Engineer: The target is a TrkA-C domain-containing protein from Thermoanaerobacterium, possibly just one domain of it, and the binder is a 72-residue minibinder.

Target sequence: MANVDESDDVAKILFEMPVAVGSFVDGKKLKDIEWPHSCLVVGIKRGGKEIIPKGNTKILAGDYIVLLGNEKDVVDIKNNIRKMTEI

Starting binder sequence: SSSSSSEELIEIKGDYSAKLIKKLKGKIDDDDLEESIEYIASQLKRIAKEAKKKGVDLQDLVIKVLDELANL

Backbone model:
Amino acid sequence: MANVDESDDVAKILFEMPVAVGSFVDGKKLKDIEWPHSCLVVGIKRGGKEIIPKGNTKILAGDYIVLLGNEKDVVDIKNNIRKMTEI
Amino acid sequence: SSSSSSEELIEIKGDYSAKLIKKLKGKIDDDDLEESIEYIASQLKRIAKEAKKKGVDLQDLVIKVLDELANL
Repeated sequence: MANVDESDDVAKILFEMPVAVGSFVDGKKLKDIEWPHSCLVVGIKRGGKEIIPKGNTKILAGDYIVLLGNEKDVVDIKNNIRKMTEI
Repeated sequence: SSSSSSEELIEIKGDYSAKLIKKLKGKIDDDDLEESIEYIASQLKRIAKEAKKKGVDLQDLVIKVLDELANL
């Protein structure tokens, strides 16, 4: 959402990634997944409720993984995460 | 001092941990609070290596994380 040039303070943005049934991360613990190093999992939305993440939290199909990352990296982050949350 | 420097490792167990615990106390079990703080800290450790290379401000990132968790 932020549209600021990346010269000084790179905007940090929040985004969500849906988890598909049968995807690689479906049923896996957060700590067992290699997240891109420029992002951070800050929450999981499940059934309209928000779950505070811990390493042993299991991802389930239908979840939205809430991530925080630098705007300049978000396209790469989403592409990498999509490979794990789809299919 | 290169890798184990505490300057780039956010003091999550300090002021931010207490604030997060206070705001999340009614939302998750006490047992889960400690694990959540550990997971956030481990993620920040992983990011710290890249932050040194790119100038990402870890303090701002920690504040943003706490704000998002508290507002969920």

Where does the binder sit?

Analyst: It covers target strands bearing the hydrophobic residues L14, L40, V41 and L68, along with the loop from I52 to G55 and nearby L30 and W35. Most of the starting contacts come from the binder's second helix. All structures and binding outcomes discussed here are computed predictions, not measurements.

Engineer: The first round combines K13A in the binder's first helix with V56E in a loop. What happens?

Analyst: The pair is predicted to be highly advantageous. K13 has no stable contact with the target, whereas A13 rests against target L40. The pose shifts, and binder L9 now meets target S38, L68 and G69. V56 only grazes target K12, and E56 has no lasting partner. A small nonpolar side chain may let the first helix settle onto the strands, though this round alone cannot divide the credit. Both mutations are carried forward.

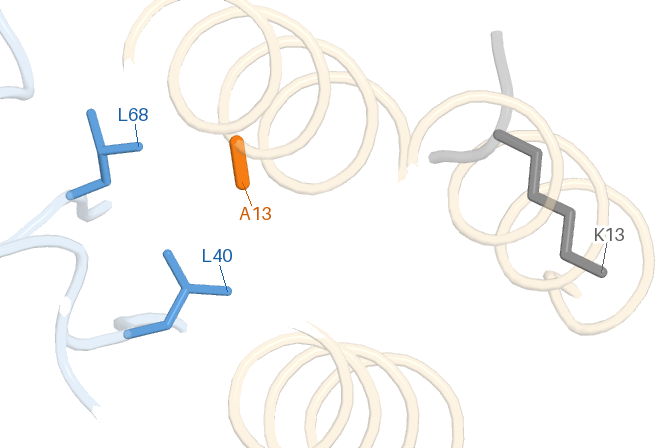
K13A near target L40 and L68, with the old binder laid onto the new pose, the old side chain in gray, the new one in orange and target residues in blue. Throughout, dashed lines are the polar contacts of just the one model drawn; the text goes by what most predictions agree on, which may be fewer bonds.

Engineer: What about Y39M, in the second helix?

Analyst: It is strongly disfavored by the calculation. Y39 lies against target L30, K31, P53, K54 and G55 and forms a hydrogen bond with W35. Methionine keeps only L30, P53 and K54, and binder A13 also loses target L40. A flexible hydrophobic chain seems a poor substitute for the broad ring and its hydroxyl.

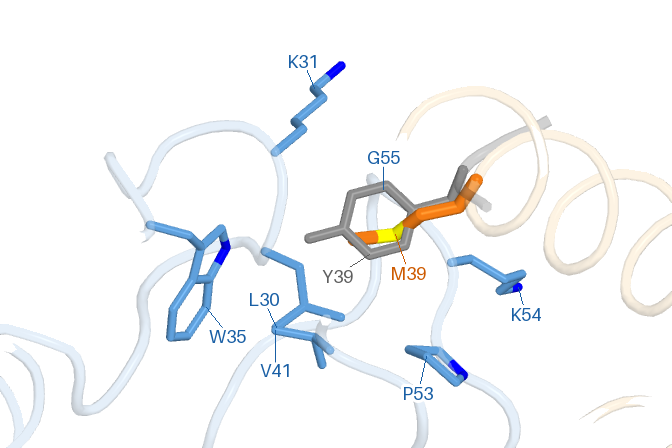
Y39M among target L30, K31, W35, P53, K54 and G55.

Engineer: How do L9E in the first helix and R46I in the second fare together?

Analyst: They underperform the best design so far by a wide margin in silico. Glutamate gives up the contacts L9 makes with target S38, L68 and G69. Isoleucine touches target H37 but cannot reproduce arginine's hydrogen bonds to the backbone of P36 and C39. The pose shifts, bringing binder L61 and K64 onto target K12, while binder A13 loses target L40 and binder Y16 loses target V42. Either mutation could be responsible.

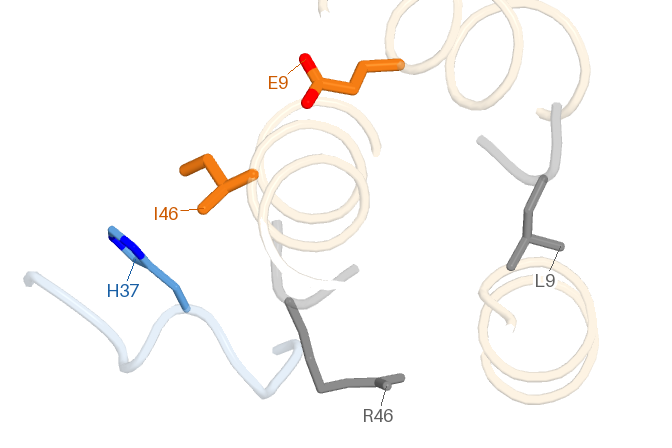
L9E and R46I with target H37, the old binder laid onto the new pose.

Engineer: What does Y39H do?

Analyst: It is predicted to be severely deleterious. The variant cannot be placed reliably on the target, so there are no new contacts to compare. Histidine is aromatic, but perhaps too small and polar to cover the surface tyrosine occupies while also reaching target W35.

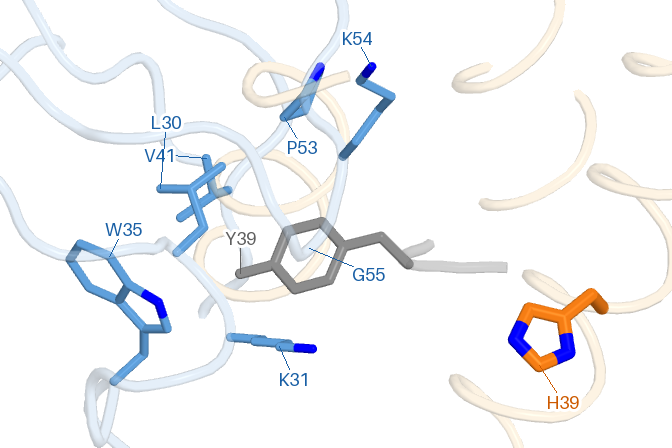
Y39H laid onto the earlier design's pose, near target L30, W35, P53 and K54.

Engineer: And A13K, which restores the starting lysine?

Analyst: The calculation strongly disfavors it. The contact with target L40 disappears and lysine finds no stable replacement. The binder shifts, its L9 leaving target S38, L68 and G69 as its L61, V65 and L69 pick up contacts. Because binder E56 is still present, this round isolates the importance of alanine at position 13. A long, charged side chain probably keeps the first helix off this hydrophobic surface.

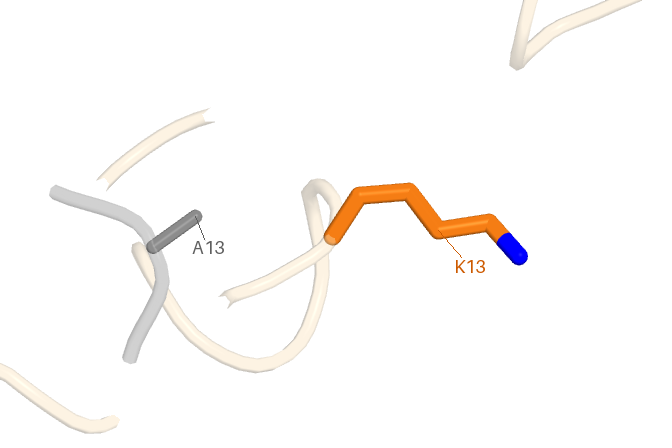
A13K with the old binder laid onto the new pose and no target residue close enough to draw.

Engineer: Next come L9R and, in the binder's second helix, E50F. What is the result?

Analyst: Together they are predicted to be very damaging. Where L9 sits against target S38, L68 and G69, arginine only brushes S38, N70 and D73. Binder position 50 touches target H37 with either side chain. That makes lost leucine packing the likelier cause, although the two mutations are not separated.

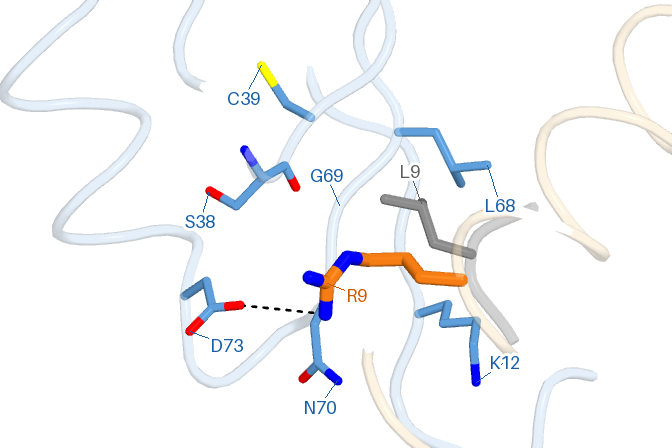
L9R near target S38, L68, G69, N70 and D73.

Engineer: What if L20A, in the first helix, accompanies Y39M?

Analyst: That variant greatly underperforms in silico. L20 leans on target I52, which alanine no longer reaches, and M39 again loses target K31, G55 and the hydrogen bond to W35. Since Y39M is strongly disfavored alone, the cost of shortening L20 remains unknown.

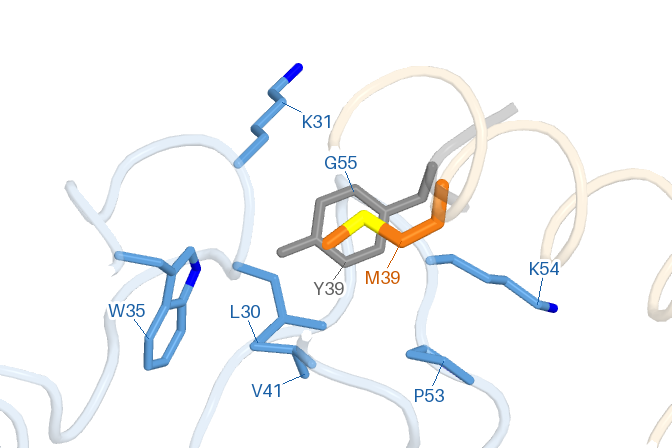
Y39M beside target L30, K31, W35, P53, K54 and G55.

Engineer: How does Y39R compare with the best design so far?

Analyst: It is heavily disfavored by the calculation. No dependable bound arrangement emerges, so contacts cannot explain the result. Arginine is long and can donate hydrogen bonds, but it lacks the aromatic ring and would bring positive charge near target K31 and K54, plausibly a poor match.

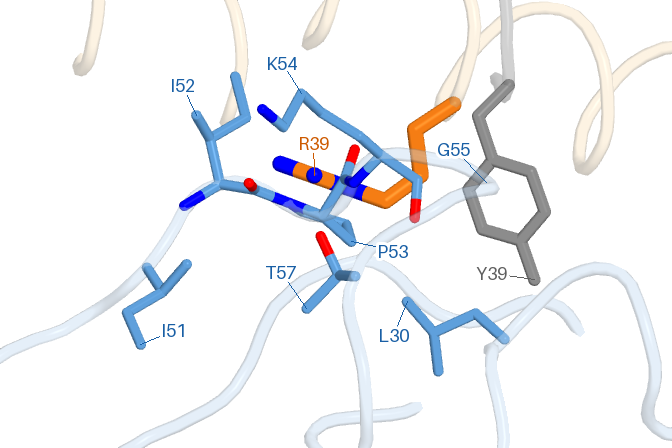
Y39R laid onto the earlier design's pose, near target L30, I52, P53, K54 and G55.

Engineer: What happens with D32E, in the second helix?

Analyst: It is predicted to be beneficial. Both aspartate and glutamate touch target K54 and form a salt bridge with it, so the local contacts do not explain the gain. Elsewhere, binder R46 adds a hydrogen bond to the backbone of target H37, while binder L9 loses target S38 and binder S36 loses its hydrogen bond to the backbone of target P53. The extra methylene may let the helix adjust while keeping the charge pair. D32E joins K13A and V56E in the best design so far.

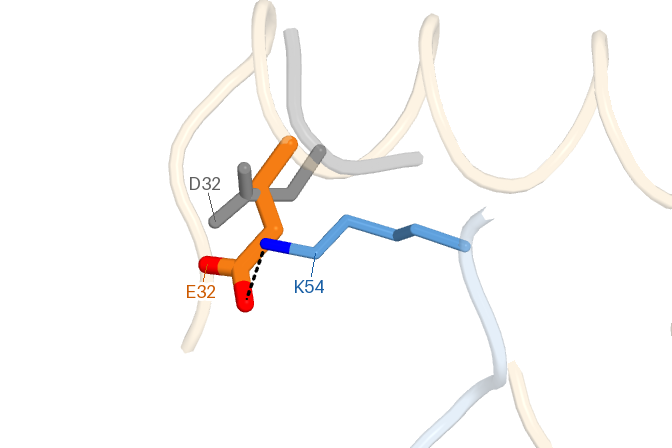
D32E beside target K54.

Engineer: And S2N, near the start of the first helix?

Analyst: That mutation is predicted to be neutral. Neither serine nor asparagine makes a persistent contact with the target, consistent with a polar position outside the interface. It is not carried forward.

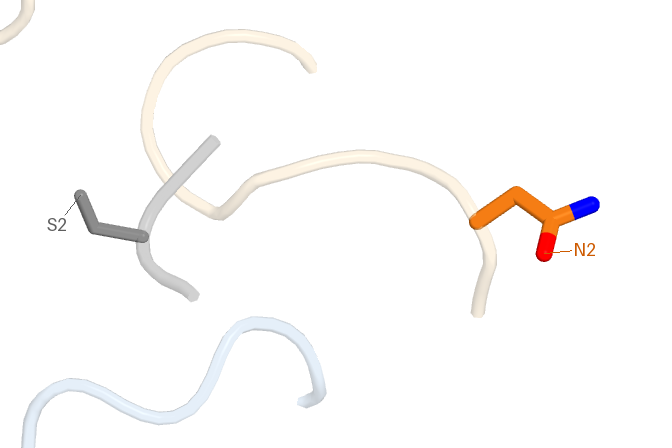
S2N with the old binder laid onto the new pose and no target residue close enough to draw.

Engineer: What about E8Q, further along that helix?

Analyst: It is predicted to be tolerated, with essentially no change. E8 forms a salt bridge with target K12 but also lies near the negatively charged target D9. Glutamine has no regular partner, so losing an attraction and a repulsion together may roughly cancel. The design keeps E8.

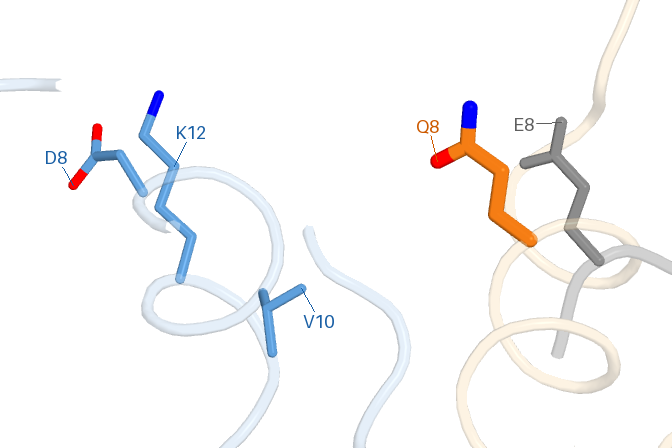
E8Q near target D8, V10 and K12.

Engineer: How does Y16L, also in the first helix, turn out?

Analyst: It underperforms in silico. Y16 covers target L14, V42 and E50 and forms a hydrogen bond with that glutamate. Leucine keeps target L14 and adds L68, but gives up V42 and E50. Other contacts rearrange: binder E8 and I12 lose target K12 and binder R46 loses its bond to target P36, while binder S36 regains its bond to target P53. Tyrosine seems to suit a spot where hydrophobic surface borders a charged group, and it stays.

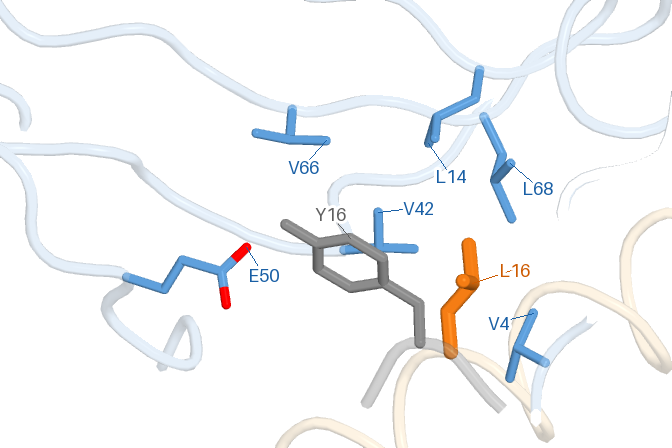
Y16L among target L14, V42, E50, V66 and L68.

Engineer: The next round pairs E8D with Q43I in the second helix. What is predicted?

Analyst: The pair is predicted to be highly deleterious. The variant's placement is too uncertain to read contacts from. In the best design so far, Q43 lies against target L40 and V41 and forms a hydrogen bond to the V41 backbone, which an isoleucine side chain cannot do. The tolerance of E8Q casts suspicion on Q43I, but aspartate keeps a negative charge that could lie near target D9 and contribute too.

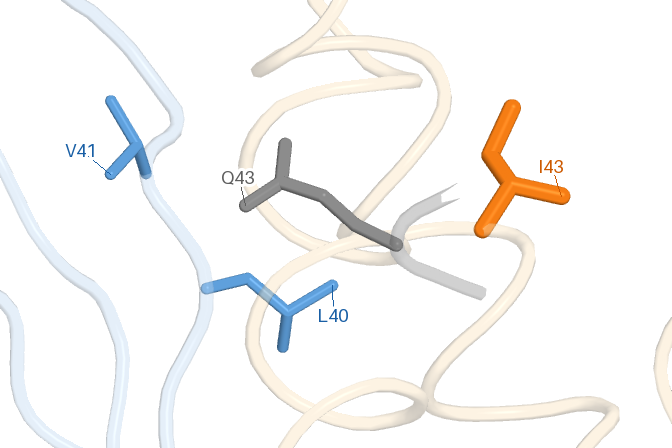
Q43I laid onto the earlier design's pose, beside target L40 and V41.

Engineer: What about A13K together with D15N, both in the first helix?

Analyst: The calculation disfavors them by a large margin. Position 15 has no settled target contact before or after, while position 13 again loses target L40. The pose shifts, binder L9 leaves target L68, and binder E8 loses its salt bridge. This resembles A13K alone, so the lysine is probably sufficient to explain it.

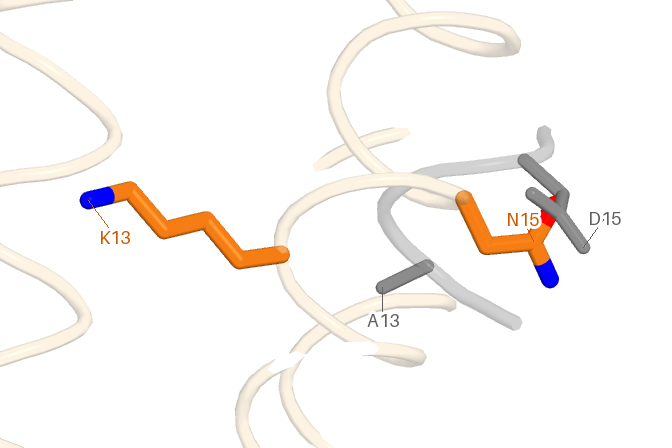
A13K and D15N with the old binder laid onto the new pose and no target residue close enough to draw.

Engineer: And K19R in the first helix with E35D in the second?

Analyst: The combination is predicted to be neutral. Neither residue at position 19 engages the target consistently. D35 still touches target K54 but lacks the salt bridge that E35 makes. That bridge may be dispensable because binder E32 pairs with the same lysine. Neither mutation is kept.

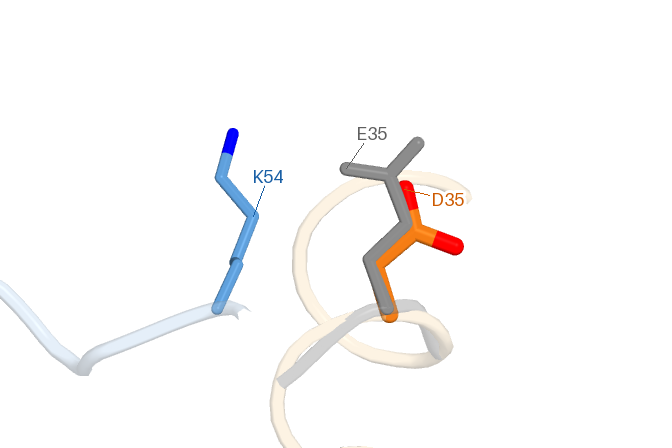
E35D beside target K54.

Engineer: What does Y39R do now that the binder carries D32E?

Analyst: It is again predicted to be severely damaging. As before, the variant has no trustworthy pose. The glutamate at position 32 apparently cannot make up for removing the tyrosine that lies on the target's P53 to G55 loop and bonds to W35.

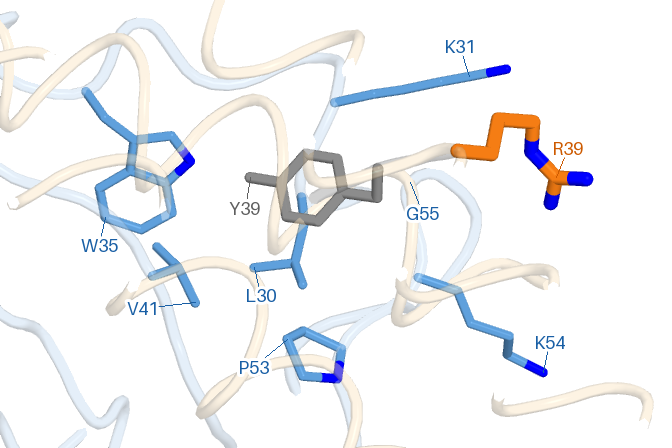
Y39R laid onto the earlier design's pose, near target L30, K31, W35, P53 and K54.

Engineer: How does R46M fare?

Analyst: It is disfavored by the calculation. R46 forms hydrogen bonds with the backbone of target P36, H37 and C39, whereas methionine simply rests against H37. Binder S5 gains a backbone hydrogen bond with target N70, but binder E8 and I12 lose target K12, and binder L20 loses target E50. The target loop probably prefers a donor for its backbone carbonyls, which also fits the earlier round containing R46I.

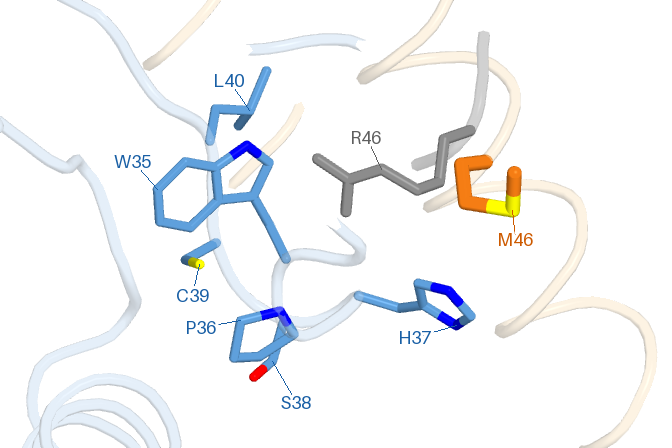
R46M beside target W35, P36, H37, S38, C39 and L40.

Engineer: Which design comes out best overall?

Analyst: The one carrying K13A, D32E and V56E. It far outperforms the starting design in silico, and its interface is predicted with confidence.

Final binder sequence: SSSSSSEELIEIAGDYSAKLIKKLKGKIDDDELEESIEYIASQLKRIAKEAKKKGEDLQDLVIKVLDELANL

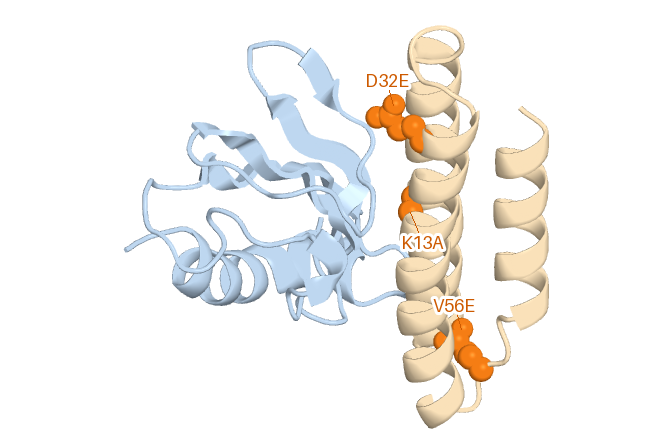
The whole final complex, with the target in pale blue, the binder in pale orange and the side chains that differ from the start as orange spheres.

Engineer: So what does this target want from a binder?

Analyst: The predictions favor two helices lying across its hydrophobic strands and neighboring loops. On the binder's first helix, they favor a small alanine at position 13 over target L40, and tyrosine at 16 spanning target L14, V42 and E50. Leucine at 9 appears to suit target L68, though it is only ever changed alongside another position.

On the second helix, tyrosine at 39 is strongly preferred to methionine, histidine or arginine. Arginine at 46 supplies hydrogen bonds to the target backbone, as does glutamine at 43, for which the evidence is less direct. Glutamate is favored over aspartate at 32, opposite target K54. Binder positions 2, 8, 19 and 35 each accept a conservative mutation without gain.

The predictions argue against lysine at 13, probably against charge at 9, and against replacing the hydrogen-bonding side chains at 16, 39 and 46 with purely hydrophobic ones.